Substitutions in an antibody Fv modelled against ribosomal protein uL23

The starting design was an antibody Fv modelled against two helices and the adjoining loops of bacterial large ribosomal subunit protein uL23. All structures and binding effects described here were computed, and none was measured.

Target sequence: MKDPRQVLRTLLISEKSLASRAKNNDYVFEVDRNANKIDIKNAIEKLYNVKVEKVMTMNNPGKQRRMGRYRPGYTPEWKKAIVKLAKDQKIQEFENL

Starting design: VH: QVQLQQSGAELARPGASVKLSCKASGYTFTSYAMSWVKQRTGQGLEWIGENIIRTDKIYHNEKFRGKATLTADKSSSTAYVQLSSLTSEDSAVYFCARVASMGRADYWGQGTLVTVSA VL: DVLMTQTPLSLPVSLGDQASISCRSSQSLRKTVGHILLEWYLQKPGQSPKLLIYKASNRESGVPDRFSGSGSGTDFTLKISRVEAEDLGVYYCFQTMHLPNTFGGGTKLEIK

Predicted starting complex, target first:
């Protein structure tokens, strides 16, 4: 089992993720590429003292479709996790968004 | 008004077990983890482990696996550490500490002295 | 295990002096969800540890402005701008990024 605190990288905030949080009580994270769903569940539960209902993961490819040269488009592949919390639970640290 | 009240001093013989308690008040017990820390006389602090109270998941320092068993009773808002097969190396003050998000130990109990003597 | 090395082991000061305590980790403490999981605690004689700084640089509520934390990666510093008598005791850094979580060995702040 991976160290839970090494699993999470950043919280992803966008209009889409905030709408999903309001509707489905889920949160979107960038996570360690080698983390599995169990690692991610354990990490969230350890760091925020919440109960996780479901974890979904996806690998996002890097950006390669730059047409111009203003900013050469280099972004590495990364793993996204969508973490749904149990009913009526929230991550208090994120309530200001 | 957050308080962590630890049980009284323990005097035990080698080979015995003791169970130390840490009663929490002034907050929602399941919203915080509980950590346990050992301090031998005149020495530094040593992390024993952490109970994620909401889920009952325990994270141990492997040094203490088999020595220290962390439990909690949600109905009484009390965390416990049981120390087994006591030796003189287990003589120390044991602290409980409430752990907020991201590992922040913001409130501590007063400590419980355990003395193991023949 | 991540080793947390504090220097100095003992720091004699006069009241009103500035004090600086170093903590070095054997592995980098990279950010987790935007934060570095490094804390500073003060333990006065006969008392429980008290949290001073969390997330490397955030003062806990009720901690005087004379305390400040800084650093990243492997090098962290606690500074006290004007030492008062109530500041004397042993300071510990603590990392919660890696399991097991580990304390530094402590730095005793004491009167010259």
């Amino acid at each position: 089992m991976k160290d839970p605190r090494q699993v999470l990288r950043t919280l992803l905030i966008s209009e889409k993720s905030l709408a999903s949080r309001a509707k489905n009580n889920d949160y979107v994270f960038e996570v360690d590429r080698n983390a599995n769903k169990i690692d991610i569940k354990n990490a969230i539960e350890k760091l925020y003292n919440v109960k996780v209902e479901k974890v979904m993961t996806m690998n996002n490819p890097g950006k390669q479709r730059r047409m111009g040269r203003y900013r050469p488009g280099y972004t590495p592949e990364w793993k996204k996790a969508i973490v749904k919390l149990a009913k009526d639970q929230k991550i208090q640290e994120f309530e200001n968004l | 008004q957050v308080q962590l009240q630890q049980s009284g001093a323990e005097l035990a013989r080698p080979g015995a077990s003791v169970k130390l308690s840490c009663k929490a008040s002034g907050y929602t017990f399941t919203s915080y983890a509980m950590s346990w820390v050992k301090q031998r006389t005149g020495q530094g602090l040593e992390w024993i482990g952490e109970n994620i109270i909401r889920t009952d998941k325990i994270y141990h320092n492997e040094k203490f696996r088999g020595k220290a068993t962390l439990t909690a009773d949600k109905s009484s808002s009390t965390a416990y550490v049981q120390l087994s097969s006591l030796t003189s190396e287990d003589s120390a003050v044991y602290f409980c500490a409430r752990v907020a998000s991201m590992g922040r130990a913001d409130y501590w109990g007063q400590g419980t002295l355990v003395t193991v003597s023949a | 295990d991540v080793l947390m090395t504090q220097t100095p082991l003992s720091l004699p000061v006069s009241l009103g002096d500035q004090a600086s305590i170093s903590c070095r980790s054997s592995q980098s403490l990279r950010k987790t969800v935007g934060h570095i999981l490094l804390e500073w605690y003060l333990q006065k004689p006969g008392q429980s540890p008290k949290l001073l700084i969390y997330k490397a640089s955030n003062r806990e509520s009720g901690v005087p402005d004379r305390f400040s934390g800084s650093g990243s990666g492997t090098d962290f510093t606690l500074k006290i701008s004007r030492v008062e008598a109530e500041d004397l005791g042993v300071y510990y850094c603590f990392q919660t990024m890696h399991l097991p979580n580990t304390f530094g060995g402590g730095t005793k702040l004491e009167i010259k």

Numbering is sequential along each chain; binder residues are marked heavy or light, and all others belong to the target. The heavy chain lay along the target's Asn42 to Lys51 stretch, with heavy Glu50 forming salt bridges to Arg5 and Lys46, and heavy Met102 bonding backbone to backbone with Leu47. The light chain covered the target's amino-terminal segment, where CDR-L3 met Asp3, Arg5 and Gln6, and light Val33 paired with the Arg9 backbone. Each trial was compared with the parent, the best design up to that point.

Trial 1. Heavy p.Glu50Pro was predicted to be strongly damaging. The glutamate had paired with target Arg5 and Lys46, and the variant had no reliable pose. Proline lacks both the charge and a backbone NH, so lost salt bridges, a disturbed backbone or both may have been responsible.

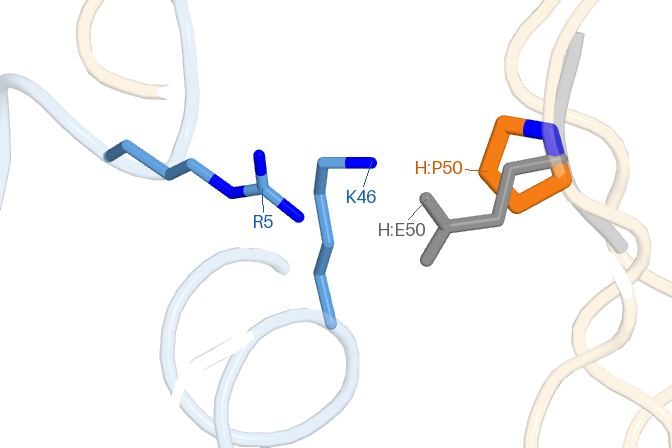
Heavy p.Glu50Pro overlaid on the parent's pose near Arg5 and Lys46, with the old side chain gray, the new one orange and target residues blue. These views use one predicted model apiece and draw its polar contacts as dashes; the description keeps to bonds found in a majority of the models.

Trial 2. Heavy p.Ala33Ser was predicted to be tolerated, with essentially no change, and was not retained. Both residues hydrogen-bonded to target Asn49 through their backbone, which probably left the added hydroxyl little to contribute.

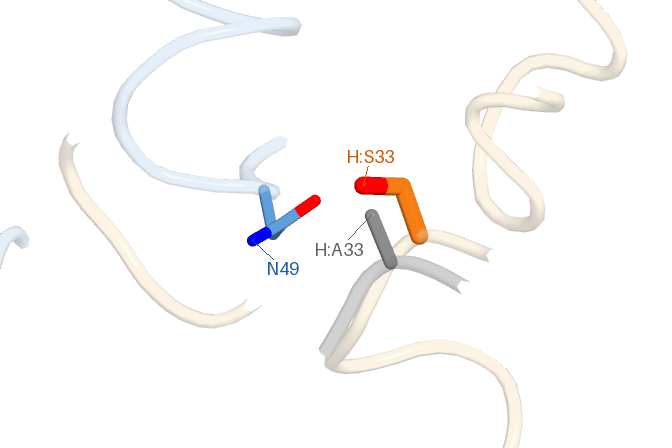
Heavy p.Ala33Ser beside target Asn49.

Trial 3. For heavy p.Tyr32Ser with heavy p.Ile52Ser, the predicted effect was negative. The tyrosine had only grazed target Asn49, whereas the isoleucine had rested against Lys46. The variant could not be placed with confidence. Serine may have been too small to cover the lysine's aliphatic stem, although the tyrosine's loss could also have mattered.

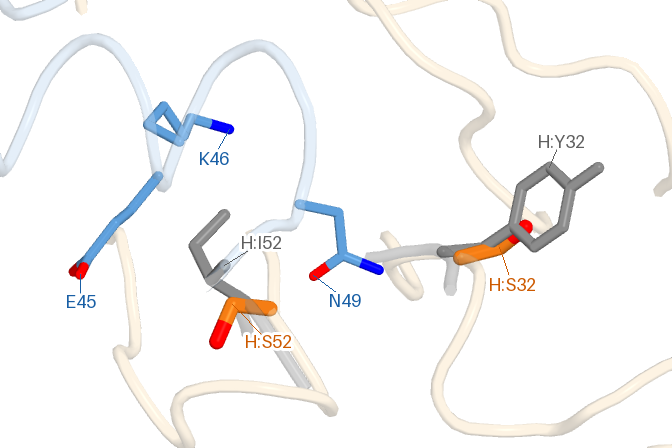
Heavy p.Ile52Ser and p.Tyr32Ser with target Glu45, Lys46 and Asn49.

Trial 4. Heavy p.Arg54Leu, heavy p.Met102Tyr and light p.Thr96Leu were together predicted to stabilize the complex, and became part of the parent. Heavy Leu54 kept the packing on target Val50 and Lys51, giving up arginine's contact with Gln89 and its bond to the Asn49 backbone. Heavy Tyr102 preserved methionine's contacts with Leu47 and Tyr48 and added a hydrogen bond to Tyr48. Light Leu96 kept the backbone bond to Arg5, replacing threonine's side-chain bond with packing. Nearby, light Met97 gained a bond to Gln6 and light Asn101 one to Asp3. No substitution could be credited individually.

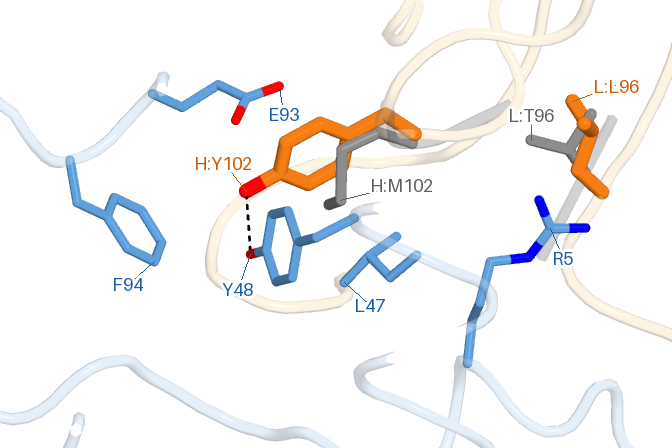
Heavy p.Met102Tyr and light p.Thr96Leu with target Arg5, Leu47, Tyr48, Glu93 and Phe94.

Trial 5. Combining heavy p.Ala100Gln, heavy p.Tyr102Leu and light p.Leu99Tyr was predicted to be damaging. Heavy Gln100 lost alanine's faint contact with target Asn49, and heavy Leu102 still packed but could not hydrogen-bond to Tyr48. Light Tyr99 traded a backbone bond to Met1 for one to Asp3 and reached Arg5 and Lys46. That wider reach apparently did not offset the losses, which included the bond from heavy Ala33 to Asn49.

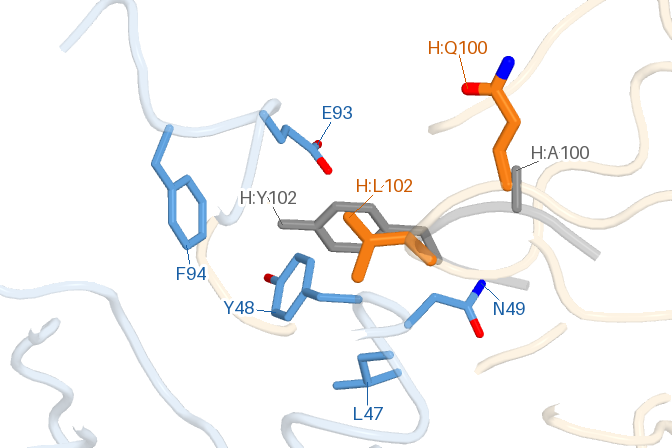
Heavy p.Tyr102Leu and p.Ala100Gln with target Leu47, Tyr48, Asn49, Glu93 and Phe94.

Trial 6. Heavy p.Leu54Arg, heavy p.Tyr102Met and light p.Glu60Asp were predicted to destabilize the complex. The heavy reversions restored arginine's contacts with target Asn49 and Gln89 but removed the hydrogen bond to Tyr48. Neither acid at light position 60 engaged the target consistently, suggesting that heavy Leu54, heavy Tyr102 or both had contributed to the earlier gain.

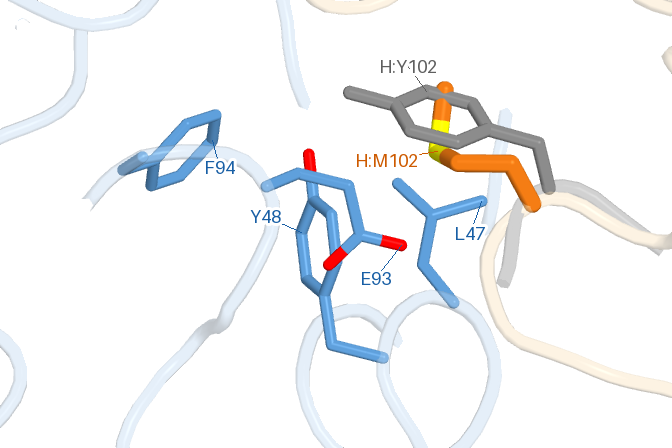
Heavy p.Tyr102Met with target Leu47, Tyr48, Glu93 and Phe94.

Trial 7. The predicted effect of heavy p.Val99Gln, heavy p.Gly103Trp and light p.His98Phe was strongly negative. Where glycine had scarcely reached target Arg5, tryptophan pressed against Pro4, Arg5, Lys46 and Leu47. Heavy Gln99, like valine, made only marginal contact, and light Phe98 lost histidine's hydrogen bond to Gln6. Heavy-chain contacts with Glu45, Asn49 and Val50 also disappeared, so the bulky indole may have displaced that side of the interface.

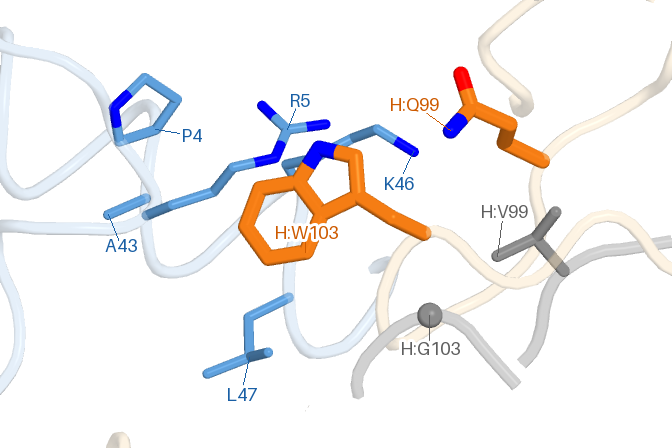
Heavy p.Gly103Trp and p.Val99Gln with target Pro4, Arg5, Ala43, Lys46 and Leu47.

Trial 8. Heavy p.Tyr102Phe with light p.Val33Gln was predicted to be severely damaging. Phenylalanine packed as tyrosine had, but lacked the hydroxyl for bonding to target Tyr48. Glutamine kept the backbone pairing with Arg9 and bonded to Tyr48 itself, yet lost valine's packing on Leu8. A polar amide may have suited this hydrophobic spot poorly, though the two effects were not separated.

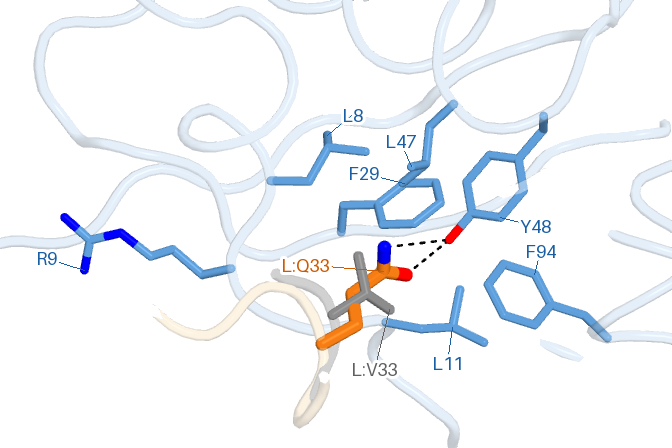
Light p.Val33Gln with target Leu8, Arg9, Leu11, Phe29, Leu47, Tyr48 and Phe94.

Trial 9. Heavy p.Ser31His, light p.Val33Phe and light p.Gly34Glu were predicted to destabilize the complex greatly. Heavy His31 skimmed target Asn49 as serine had, and light Glu34 lost glycine's slight contact with Arg9. Light Phe33 spread across Leu8 to Leu11, Phe29, Leu47 and Tyr48, but its backbone no longer paired with Arg9, and light Asn101 lost its bond to Arg5. The larger ring or the loss of a flexible glycine may have shifted the loop.

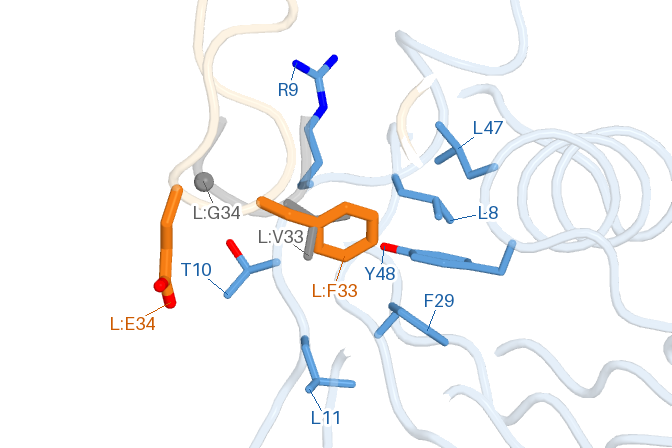
Light p.Val33Phe and p.Gly34Glu with target Leu8 to Leu11, Phe29, Leu47 and Tyr48.

Trial 10. Heavy p.Ser101Arg and light p.Leu37Val had a strongly negative predicted effect. The serine had hydrogen-bonded to target Glu93, and the leucine had packed against Arg5. Although arginine could in principle pair with Glu93, no dependable pose emerged. Crowding by arginine and valine's shorter reach were both plausible causes.

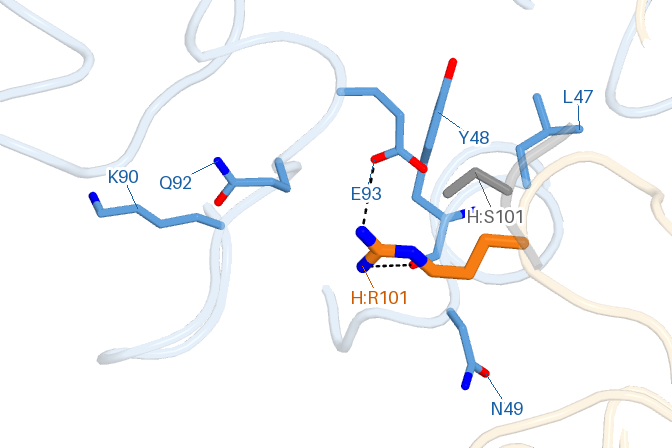
Heavy p.Ser101Arg with target Leu47, Tyr48, Asn49, Lys90, Gln92 and Glu93.

Trial 11. Heavy p.Tyr59Phe together with heavy p.Val99Asp was predicted to be damaging. Phenylalanine retained the packing on target Pro4 and Lys46 and added Met1, while aspartate lost valine's light touch on Asn49. Neighbouring hydrogen bonds to Asn49, Gln6 and Asp3 were lost. An unpaired charge at the base of CDR-H3 was a possible cause, but was not tested alone.

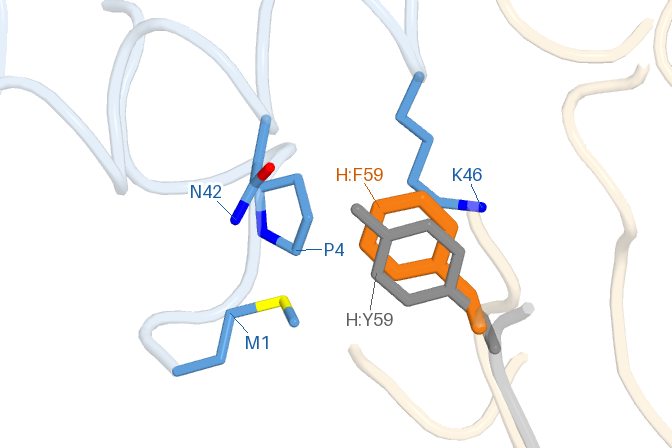
Heavy p.Tyr59Phe with target Met1, Pro4, Asn42 and Lys46.

Trial 12. Heavy p.Ala100Pro was predicted to destabilize the complex markedly. Alanine had only brushed target Asn49, and proline made no lasting contact. The bond to Asn49 moved from heavy Ala33 to heavy Ser31, and light-chain bonds to Gln6 and Asp3 vanished. Such distant changes suggested that proline had reshaped CDR-H3 and shifted the fit.

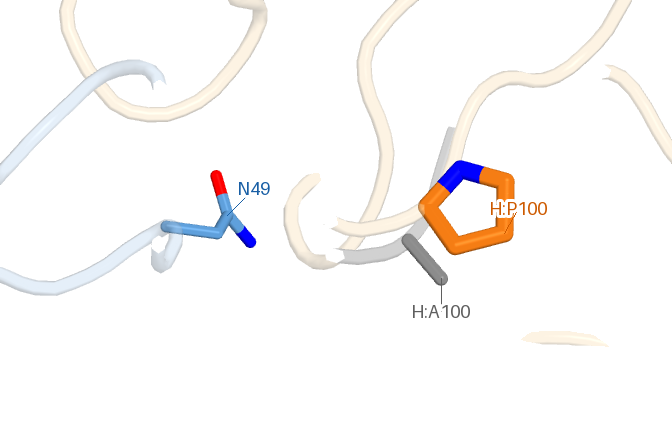
Heavy p.Ala100Pro beside target Asn49.

Trial 13. For heavy p.Ser101Tyr with heavy p.Tyr102Met, the predicted effect was strongly negative. The replaced side chains had bonded to target Glu93 and Tyr48, respectively, and the variant's placement was uncertain. Because methionine had been accommodated in the starting design, suspicion fell mainly on the bulk of heavy Tyr101.

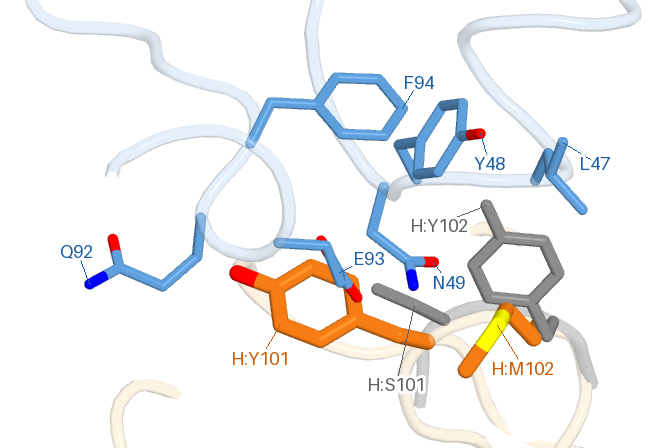
Heavy p.Tyr102Met and p.Ser101Tyr overlaid on the parent's pose, with target Leu47, Tyr48, Asn49 and Gln92 to Phe94.

Trial 14. Light p.Thr32Ile and light p.Leu99Asn were jointly predicted to be advantageous, and both were carried forward. Isoleucine packed against target Arg5, where threonine had made only glancing contacts. Asparagine gave up leucine's packing on Met1, Asp3 and Pro4, and its backbone bonded to Asp3 instead of Met1. Light Leu96 lost its packing on Arg5, and light Asn101 its bond to Asp3. These mixed changes did not clearly explain the gain.

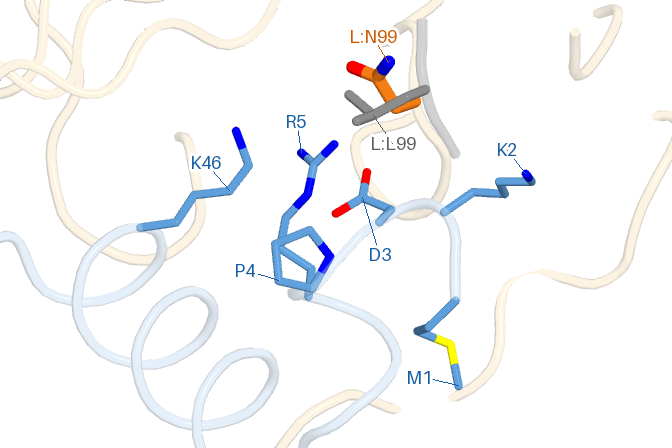
Light p.Leu99Asn with target Met1 to Arg5 and Lys46.

Trial 15. Heavy p.Ser101Pro was predicted to be tolerated but neutral, and the parent was kept. Proline lay against target Tyr48 as serine did in this parent, and light Met97 gained contact with Arg5. A compact residue apparently sufficed here, even without a hydroxyl.

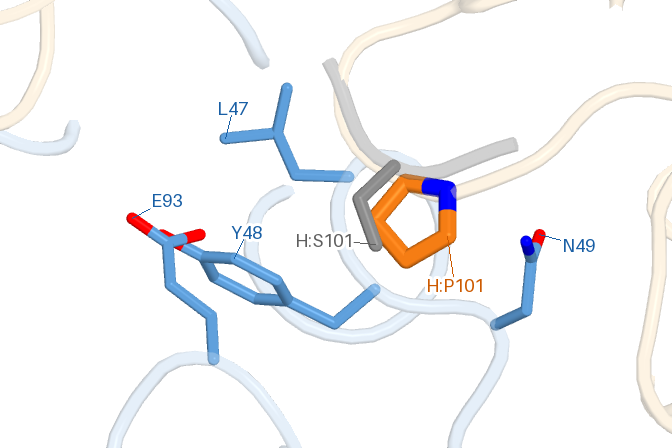
Heavy p.Ser101Pro with target Leu47, Tyr48, Asn49 and Glu93.

Trial 16. Heavy p.Tyr59Leu, heavy p.Ser101Leu and light p.Leu96Trp were predicted to be highly damaging. The original residues had contacted target Pro4 and Lys46, Tyr48, and Arg5, respectively, and the variant lacked a credible pose. The result again fitted a size limit at heavy position 101, but removing one aromatic ring and introducing another could equally have contributed.

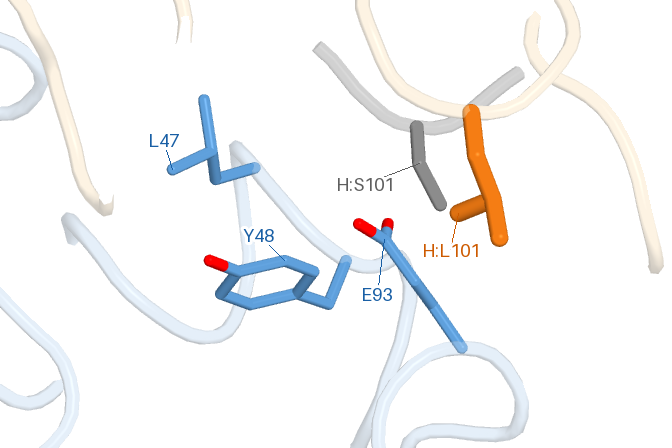
Heavy p.Ser101Leu with target Leu47, Tyr48 and Glu93.

Trial 17. Heavy p.Leu54Tyr alone was predicted to destabilize the complex severely. Leucine had rested on target Val50 and Lys51, whereas tyrosine yielded no trustworthy pose. Since the long but flexible arginine had also fitted, the difficulty may have been the ring's rigid shape.

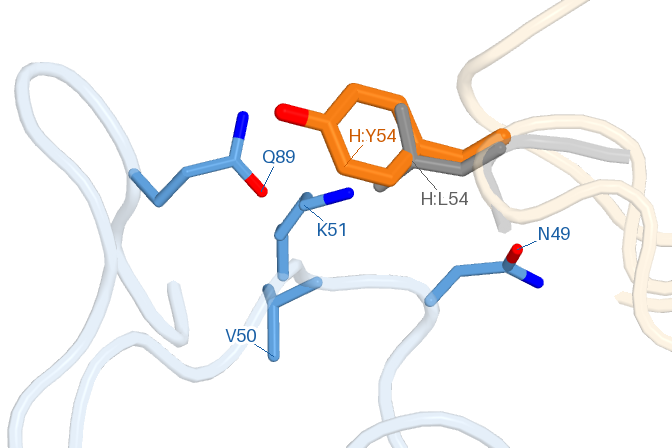
Heavy p.Leu54Tyr overlaid on the parent's pose, with target Asn49, Val50, Lys51 and Gln89.

Trial 18. Light p.Asn99Glu had a positive predicted effect and was retained. Glutamate kept the backbone bond to target Asp3, packed on Pro4 and formed a salt bridge with Lys46. Heavy Glu50 regained its salt bridge to Arg5 and light Leu96 its packing there, although light Met97 lost its bond to Gln6. The longer, acidic side chain probably helped by complementing this basic patch.

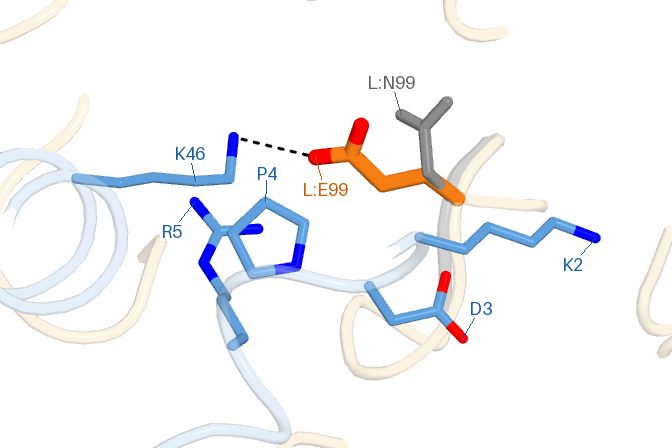
Light p.Asn99Glu with target Lys2 to Arg5 and Lys46.

The best design overall came from trial 18. It carried heavy p.Arg54Leu and p.Met102Tyr, and light p.Thr32Ile, p.Thr96Leu and p.Leu99Glu. Its interface was modelled with confidence, and it was predicted to be far more favorable than the start.

Final design: VH: QVQLQQSGAELARPGASVKLSCKASGYTFTSYAMSWVKQRTGQGLEWIGENIILTDKIYHNEKFRGKATLTADKSSSTAYVQLSSLTSEDSAVYFCARVASYGRADYWGQGTLVTVSA VL: DVLMTQTPLSLPVSLGDQASISCRSSQSLRKIVGHILLEWYLQKPGQSPKLLIYKASNRESGVPDRFSGSGSGTDFTLKISRVEAEDLGVYYCFQLMHEPNTFGGGTKLEIK

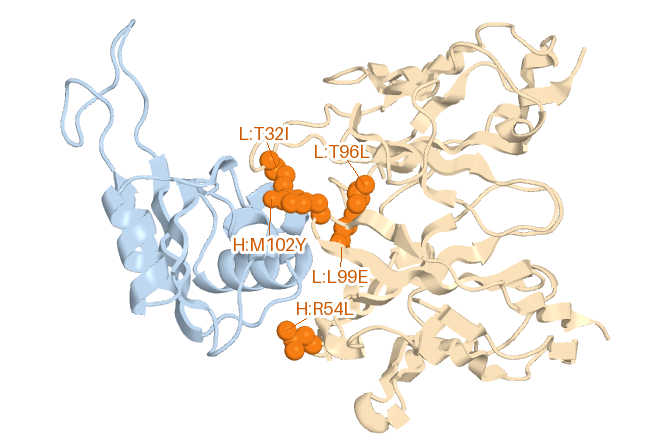
The final complex, with the target pale blue, the binder pale orange and side chains differing from the start as orange spheres.

Against this target, the predictions favored acidic side chains facing Arg5 and Lys46, supplied by heavy Glu50 and light Glu99. The favored designs surrounded these charges with packing from heavy Ile52 and Tyr59 and light Leu37 and Leu96. They also placed a tyrosine at heavy 102, able to pack on and hydrogen-bond to target Tyr48, a leucine at heavy 54 against Val50 and Lys51, and a small hydrophobic residue at light 33 against Leu8. Backbone bonds to target Asp3, Arg5, Arg9, Leu47 and Asn49 completed the interface.

The predictions argued against proline at heavy 50 or 100 and tyrosine at heavy 54. Less certainly, because the substitutions came in combination, they disfavored large side chains at heavy 101 and 103 and polar or aromatic ones at light 33. Added bulk was not favored where it came with the loss of existing hydrogen bonds.